# Reading a nanobody interface with bacterial carbonic anhydrase

The target, a bacterial carbonic anhydrase: MQAKKRLIDGNQRFIDGTTTLHHQLPPHKHIKNIQDQKPFAIILGCSDSRVPIETIFDQNFGDLFIIRIAGNIVAPSQMGSVEFAISKFKTVLIVVLGHSNCGAINATIDECINKTHLSSSLHSITDRIKPSILPLINLDLPNHELMNKAVKVNIINSVKQLQSQSTIIKESMKNNKLKIIGANYSLASGMVQFLT

The starting binder, a nanobody (VHH): QVQLVESGGGLVRPGGSLRLSCAASGSTSGILFMGWYRQAPGKQRELVARITDDGEIYYADSVKGRFTISRDNAKNAVYLQMNSLKPEDTAVYYCNAWAARGLLIAYWGQGTQVTVSS

Structure prediction before any mutation:
């Protein structure tokens, strides 16, 4: 998979401190045709400020179609953004990118354990995470393991939602034109672990 | 579907040792935990030991210092070395795995009998 290899290699350069100078000049200084956008991957990631997706994968302006939301969940607008990118750019790879110590995961765990009151708008995020992580709550895990596993389960849940809840995505995957993978970024090491 | 196959149970005398093995096969991607539970006649099934995909380990208090769990990540296999066995360890031992499948799903082996008796 050439698109996946490109992300792996870029992440390795990020980890090693050997990144290229993709952003040395601002886009308006070196993009000659504003219609020249052809992202090779769609990344559904978290809004967390510690997760600079282009930097983590060492990719340039226009290389990635990025969708960010707290908890890298799939709500209707995230699904619509993915479908838009597939339709417009024929992008061949979707990555659901979660990360260690995710605040949305922590908030969902806290709501489940401590019955913390959350606003109705926050429930649009936590209600999408909660079903996938409830079985973990009952396993009496140390807090760091609970967080680690909840992050991974939520990534896989979002992958399964993308695979199952869109006719456009299902057709593209059936025809071998699209792959969807889950990935987990470590804030501590900078490494992206691909889960699927 | 994950299939779990246990082996290594049997009859031993008090103070003896057994090694249980469990191999996972089928769709083994996404396994987050593997471990062992046991159930003695008339008692509830209880967790004995658990090992995570990151290598962290939990033991029930009743077996600490006597039992050792280990995992071969390449083979998706888990092992339980049981030393200094006591009659109270007599039970059916079940291999268990939890895998991410969108939701978190538990899989169970058929169980293997361990009997500790003179």

The site is mostly helical. It offers a hydrophobic surface that includes the target's Pro131, Pro135, Leu136, Leu139, Leu141, Val153 and Ile156, along with charged side chains at Glu145, Lys149, Lys152 and Lys160. Residues are numbered sequentially along each chain, without an antibody numbering scheme.

All structures and outcomes here are computed rather than measured, and real binding may differ. Each variant is compared with the template, meaning the best design up to that point.

## Contacts across the three CDR loops

Is there any binding benefit from D53E in CDR2?

Prediction: None. It is a large liability. The binder's Asp53 forms salt bridges with the target's Lys149 and Lys152, whereas the glutamate variant cannot be placed on the target with confidence. The charge is unchanged, so the extra methylene may carry the carboxylate past its best position.

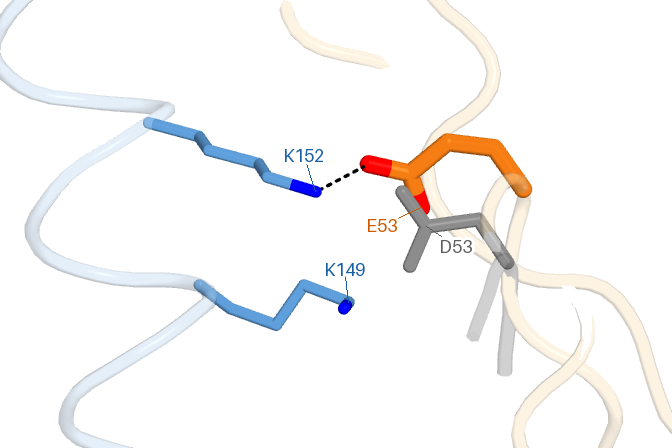
D53E beside the target's Lys149 and Lys152, with the old side chain gray, the new one orange and target residues blue. Each close-up shows one of several predicted models, with close polar atoms joined by dashes; the text goes by what most predictions agree on, which may be fewer bonds.

Is A100Y/L103Y in CDR3 favourable or unfavourable for binding?

Prediction: Strongly unfavourable. In the template, Ala100 rests against the target's Val153 and Ile156, and Leu103 against Pro131. With both tyrosines, no reliable arrangement of the complex emerges. The rings may be too bulky here, though either one could be responsible.

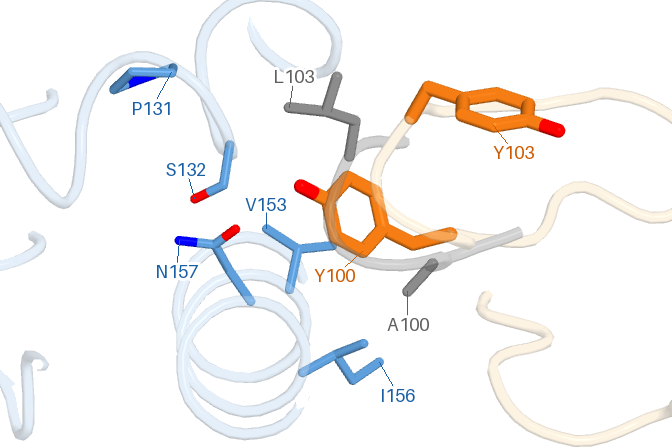
A100Y/L103Y with the target's Pro131, Ser132, Val153, Ile156 and Asn157.

What is your verdict on T52E in CDR2: a help, a hindrance, or neither?

Prediction: A serious hindrance. The binder's Thr52 lies against the target's Glu145 and Lys149, and with glutamate the binding geometry becomes uncertain. A longer, charged side chain could pair with the lysine, but it plausibly crowds the spot and repels Glu145.

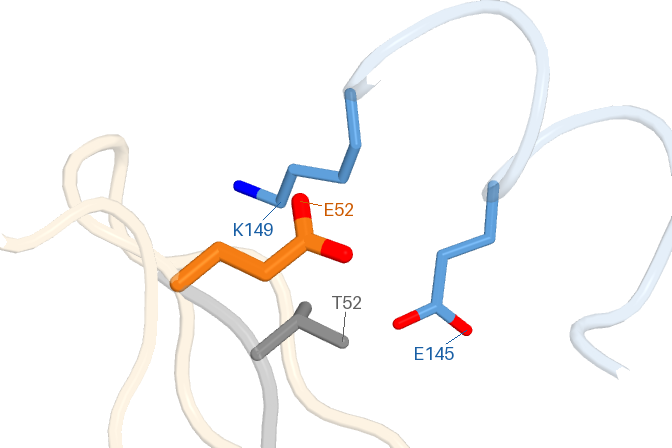
T52E with the target's Glu145 and Lys149.

Does L32F/L104V give better affinity than the template has?

Prediction: No, much poorer affinity. Leu32 in CDR1 leans on the target's Lys149 and Lys152, whose stems are hydrocarbon, while Leu104 in CDR3 covers Pro135 and Leu136. The variant has no dependable pose. Both replacements stay hydrophobic, which suggests that shape matters at one or both positions.

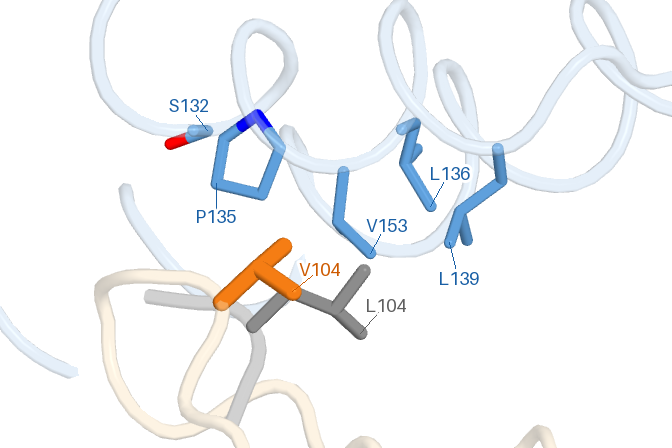
L104V with the target's Ser132, Pro135, Leu136, Leu139 and Val153.

Does binding gain anything from A100V/L103P in CDR3?

Prediction: Nothing, and it loses a great deal. The template's contacts from Ala100 to the target's Val153 and Ile156, and from Leu103 to Pro131, again give way to an uncertain complex. Valine adds a branch and proline restricts the backbone; either might disturb the loop's fit.

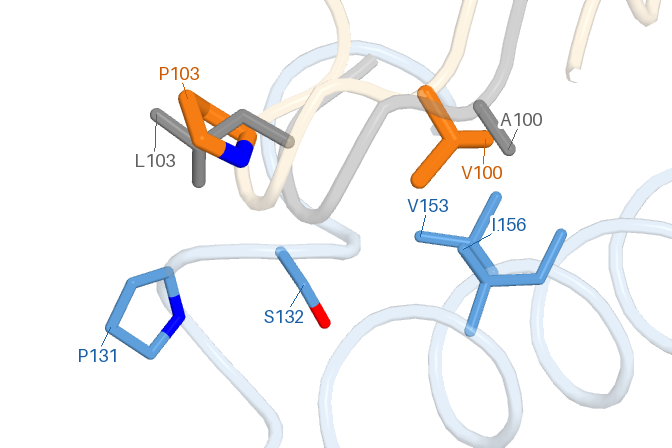
A100V/L103P with the target's Pro131, Ser132, Val153 and Ile156.

Would you call T52K/G102D favourable or unfavourable?

Prediction: Very unfavourable. Lysine replaces the compact threonine beside the target's Glu145 and Lys149. Aspartate replaces a CDR3 glycine that only brushes Ser132, Val153, Ile156, Asn157 and Lys160 on the target. The variant finds no convincing placement. Crowding is plausible at either position, and the two effects cannot be separated.

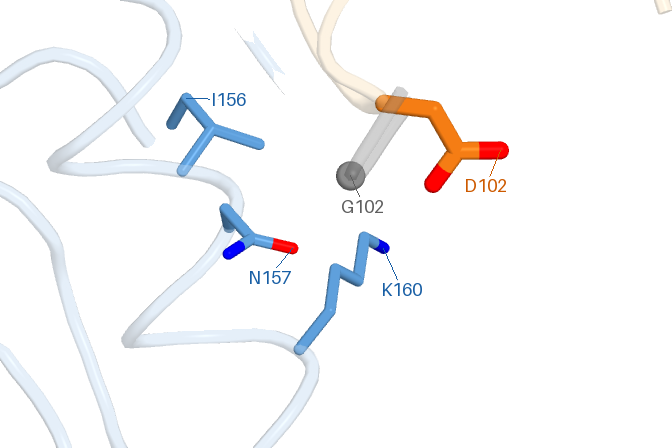
G102D near the target's Ile156, Asn157 and Lys160, with the variant laid onto the template's pose.

## Around the target's Glu145 and Ile156

Is E56N in CDR2 a help, a hindrance, or neither?

Prediction: A help. The binder's Glu56 hydrogen-bonds to the target's His144 and lies against both it and Glu145, bringing like charges close together. Asn56 gives up the histidine contact and hydrogen-bonds to Glu145 instead. The gain probably comes from exchanging a repulsive carboxylate for a neutral amide that can donate a hydrogen bond. E56N enters the template.

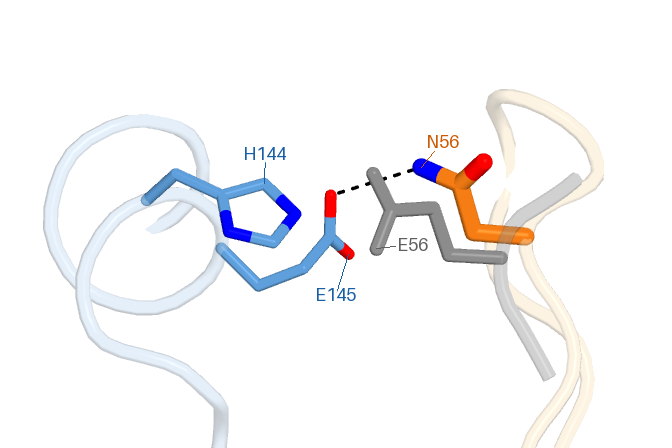
E56N with the target's His144 and Glu145.

Does T52S/R101Q improve on the new template's affinity?

Prediction: Yes, better affinity. Thr52 sits against the target's Lys149, while the smaller Ser52 only grazes Lys149 and Glu145. In CDR3, position 101 just skims the target's Lys160, whether it is arginine or glutamine. The binder's Leu32 also loses contact with Lys149.

These contacts do not explain the gain. Serine may ease a tight fit, or glutamine may relieve repulsion from Lys160, but neither is tried alone. Both are carried forward.

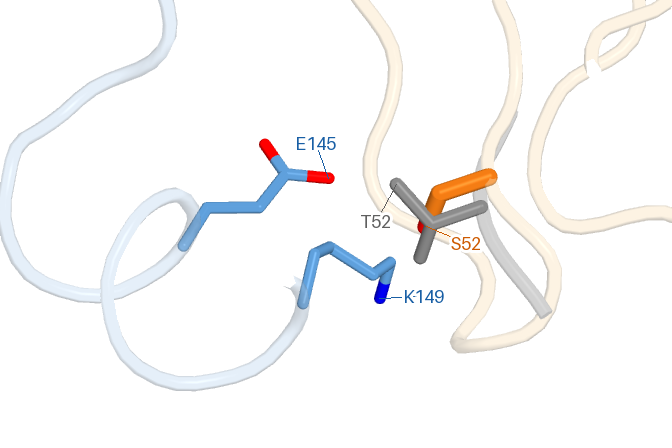
T52S with the target's Glu145 and Lys149.

Any binding benefit from G30I in CDR1?

Prediction: Yes, a benefit. The binder's Gly30 has no lasting contact with the target, whereas Ile30 reaches its Ile156. Elsewhere, the binder's Leu103 gains contact with Asn157, and its Trp98 loses contact with Pro135. Covering more hydrophobic surface with an aliphatic side chain is the likely advantage. G30I joins the template.

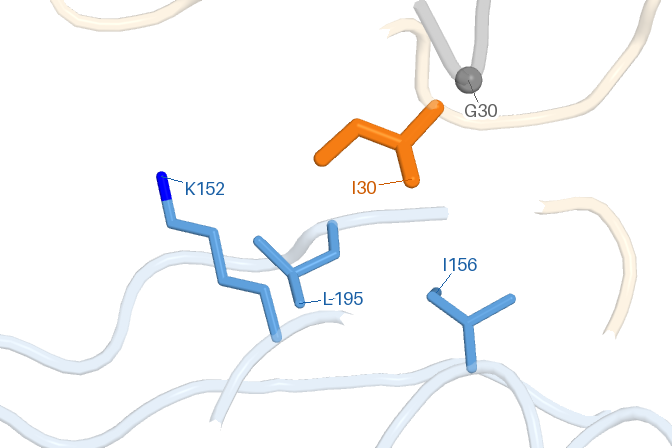
G30I with the target's Lys152, Ile156 and Leu195.

Is F33I/D54T, spanning CDR1 and CDR2, favourable or unfavourable?

Prediction: Neither; it looks about neutral. The binder's Phe33 touches the target's Leu136, Leu139, Leu141 and Lys149, while Ile33 keeps only Leu141. Asp54's salt bridges to Lys149 and Lys152 give way to hydrogen bonds from Thr54 to Glu145 and Lys149, and the binder's Ser52 gains a hydrogen bond to Glu145. The new polar contacts may offset the losses. The template keeps Phe33 and Asp54.

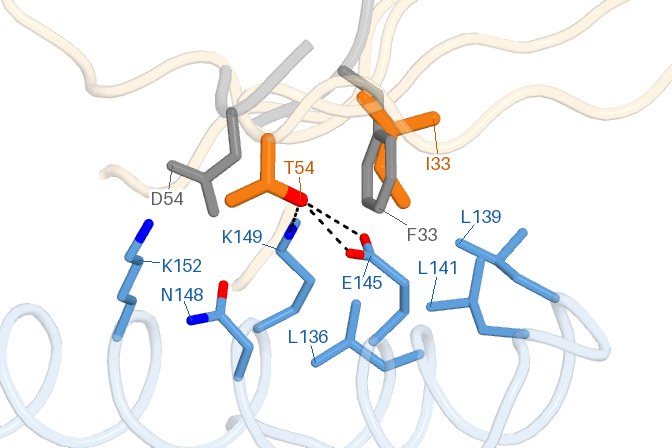
F33I/D54T with the target's Leu136, Leu139, Leu141, Glu145, Asn148, Lys149 and Lys152.

## CDR2 facing the target's Leu139 and lysines

How would you judge R50S: a help, a hindrance, or neither?

Prediction: A major hindrance. The binder's Arg50 hydrogen-bonds to the backbone of the target's Leu139. Ser50 makes no stable contact, presumably because it is too short. The binder's Ser29 gains contact with the target's Ile156, while its Leu103 loses Asn157.

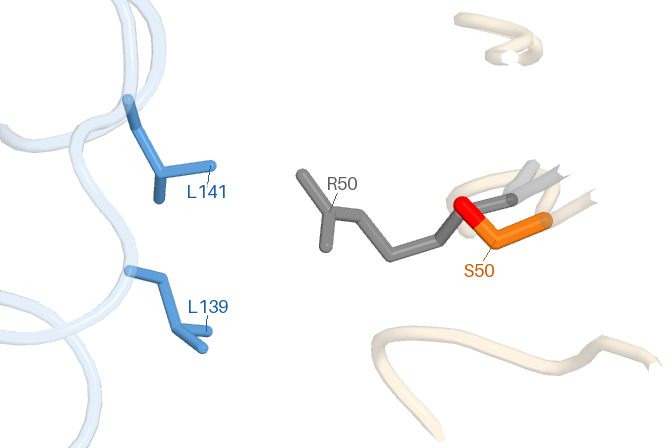
R50S with the target's Leu139 and Leu141.

Does R50L give better affinity than the template has?

Prediction: No, far poorer affinity. Leucine might seem suited to the target's nearby leucines, but its side chain cannot supply arginine's hydrogen bond to the Leu139 backbone, and it makes no persistent contact. The binder's Tyr58 now touches and hydrogen-bonds to Glu145, apparently without compensating. Its Leu103 again loses Asn157.

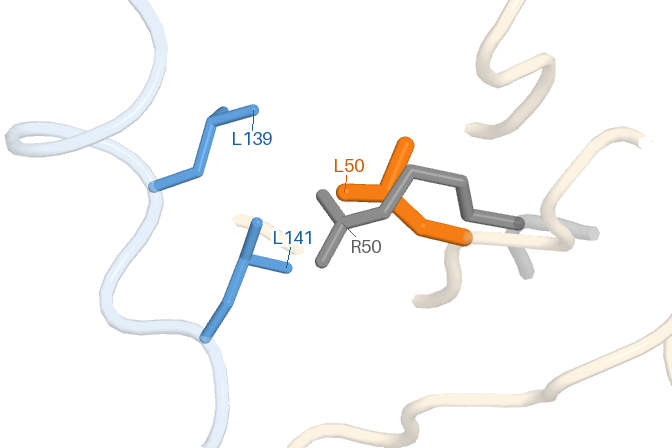
R50L with the target's Leu139 and Leu141.

Is there a binding benefit from R50I?

Prediction: None; the penalty is large. Ile50 also fails to engage the target consistently, and both the hydrogen bond to Leu139 and the binder's Leu103 contact with Asn157 disappear. Branching the side chain differently does not seem to make up for lacking a donor.

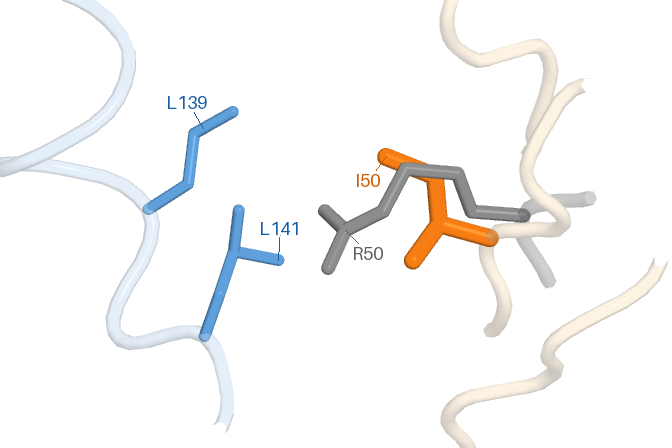
R50I with the target's Leu139 and Leu141.

Is R50K favourable or unfavourable for binding?

Prediction: Unfavourable, though less so than serine, leucine or isoleucine. Lys50 keeps the positive charge, but only brushes the target's Leu139 and Leu141, without the backbone hydrogen bond. The binder's Tyr58 gains a hydrogen bond to Glu145, and its Leu103 loses Asn157. Length and charge may recover something, but arginine's reach and flat guanidinium group appear to matter too.

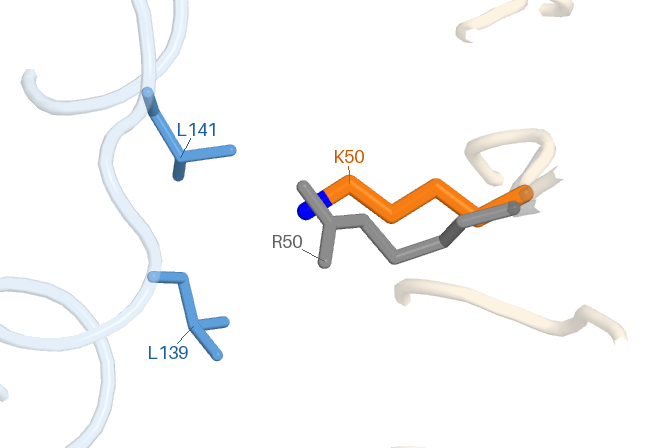
R50K with the target's Leu139 and Leu141.

What is your verdict on D53G: does it help, hinder, or do neither?

Prediction: It hinders greatly. Asp53's salt bridges with the target's Lys149 and Lys152 vanish, and Gly53 offers no regular contact in their place. Taken with D53E, this suggests that the position needs both a negative charge and aspartate's particular length.

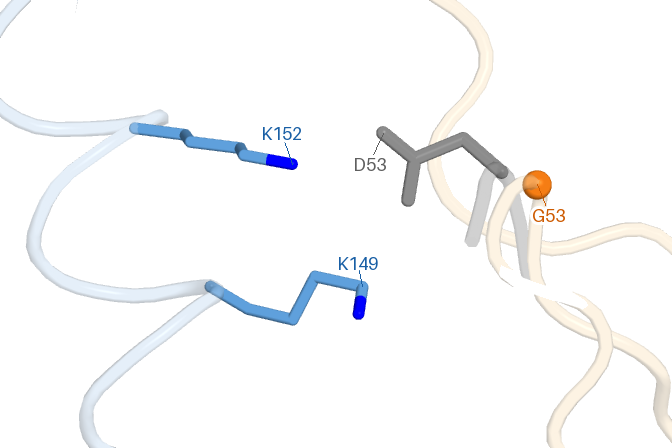
D53G with the target's Lys149 and Lys152.

Does R50P raise affinity above the template's?

Prediction: No, affinity is much poorer. Pro50 loses the hydrogen bond to the target's Leu139 and holds no other contact, while the binder's Leu103 loses Asn157. Proline may also strain the backbone, but the missing hydrogen bond is common to every replacement tried here and is the simpler explanation.

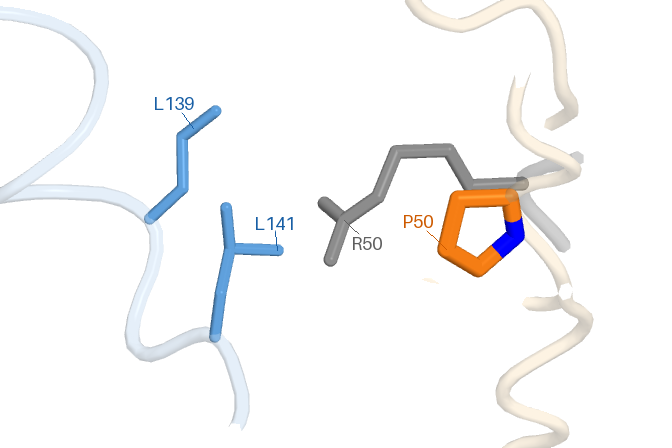
R50P with the target's Leu139 and Leu141.

## What this target wants

The best design carries G30I/T52S/E56N/R101Q. It is predicted to bind far better than the starting nanobody, with a confidently modelled interface.

Its sequence: QVQLVESGGGLVRPGGSLRLSCAASGSTSIILFMGWYRQAPGKQRELVARISDDGNIYYADSVKGRFTISRDNAKNAVYLQMNSLKPEDTAVYYCNAWAAQGLLIAYWGQGTQVTVSS

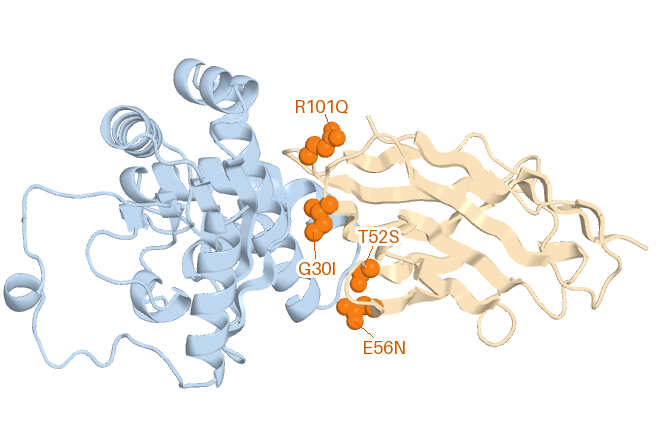
The whole final complex, with the target pale blue, the binder pale orange and the side chains that differ from the start as orange spheres.

The predictions favour precise polar contacts from the binder's CDR2: arginine at 50 for the target's Leu139 backbone, aspartate at 53 for Lys149 and Lys152, and a neutral hydrogen-bond donor such as asparagine at 56 for Glu145. The binder's Asp54 also pairs with the lysines, but it can be exchanged along with Phe33 at little predicted cost. Serine at 52 and glutamine at 101 are favoured as a pair.

They also favour well-fitted hydrophobic side chains in CDR1 and CDR3. The binder's Ile30 and Ala100 meet the target's Ile156, Leu32 lies along the lysines, Phe33 covers the leucine cluster, and Trp98 touches Leu139. Its Leu103 meets Pro131 and Asn157, and its Leu104 meets Pro135, Leu136 and Val153. Of these, only Ile30 is supported by a single replacement.

The predictions argue against replacing Arg50 or Asp53, even with the same charge, and against glutamate at 52 or 56, near the target's Glu145. They also discourage the tested changes at 32 with 104, 100 with 103, and 52 with 102, where an existing close fit seems easy to spoil.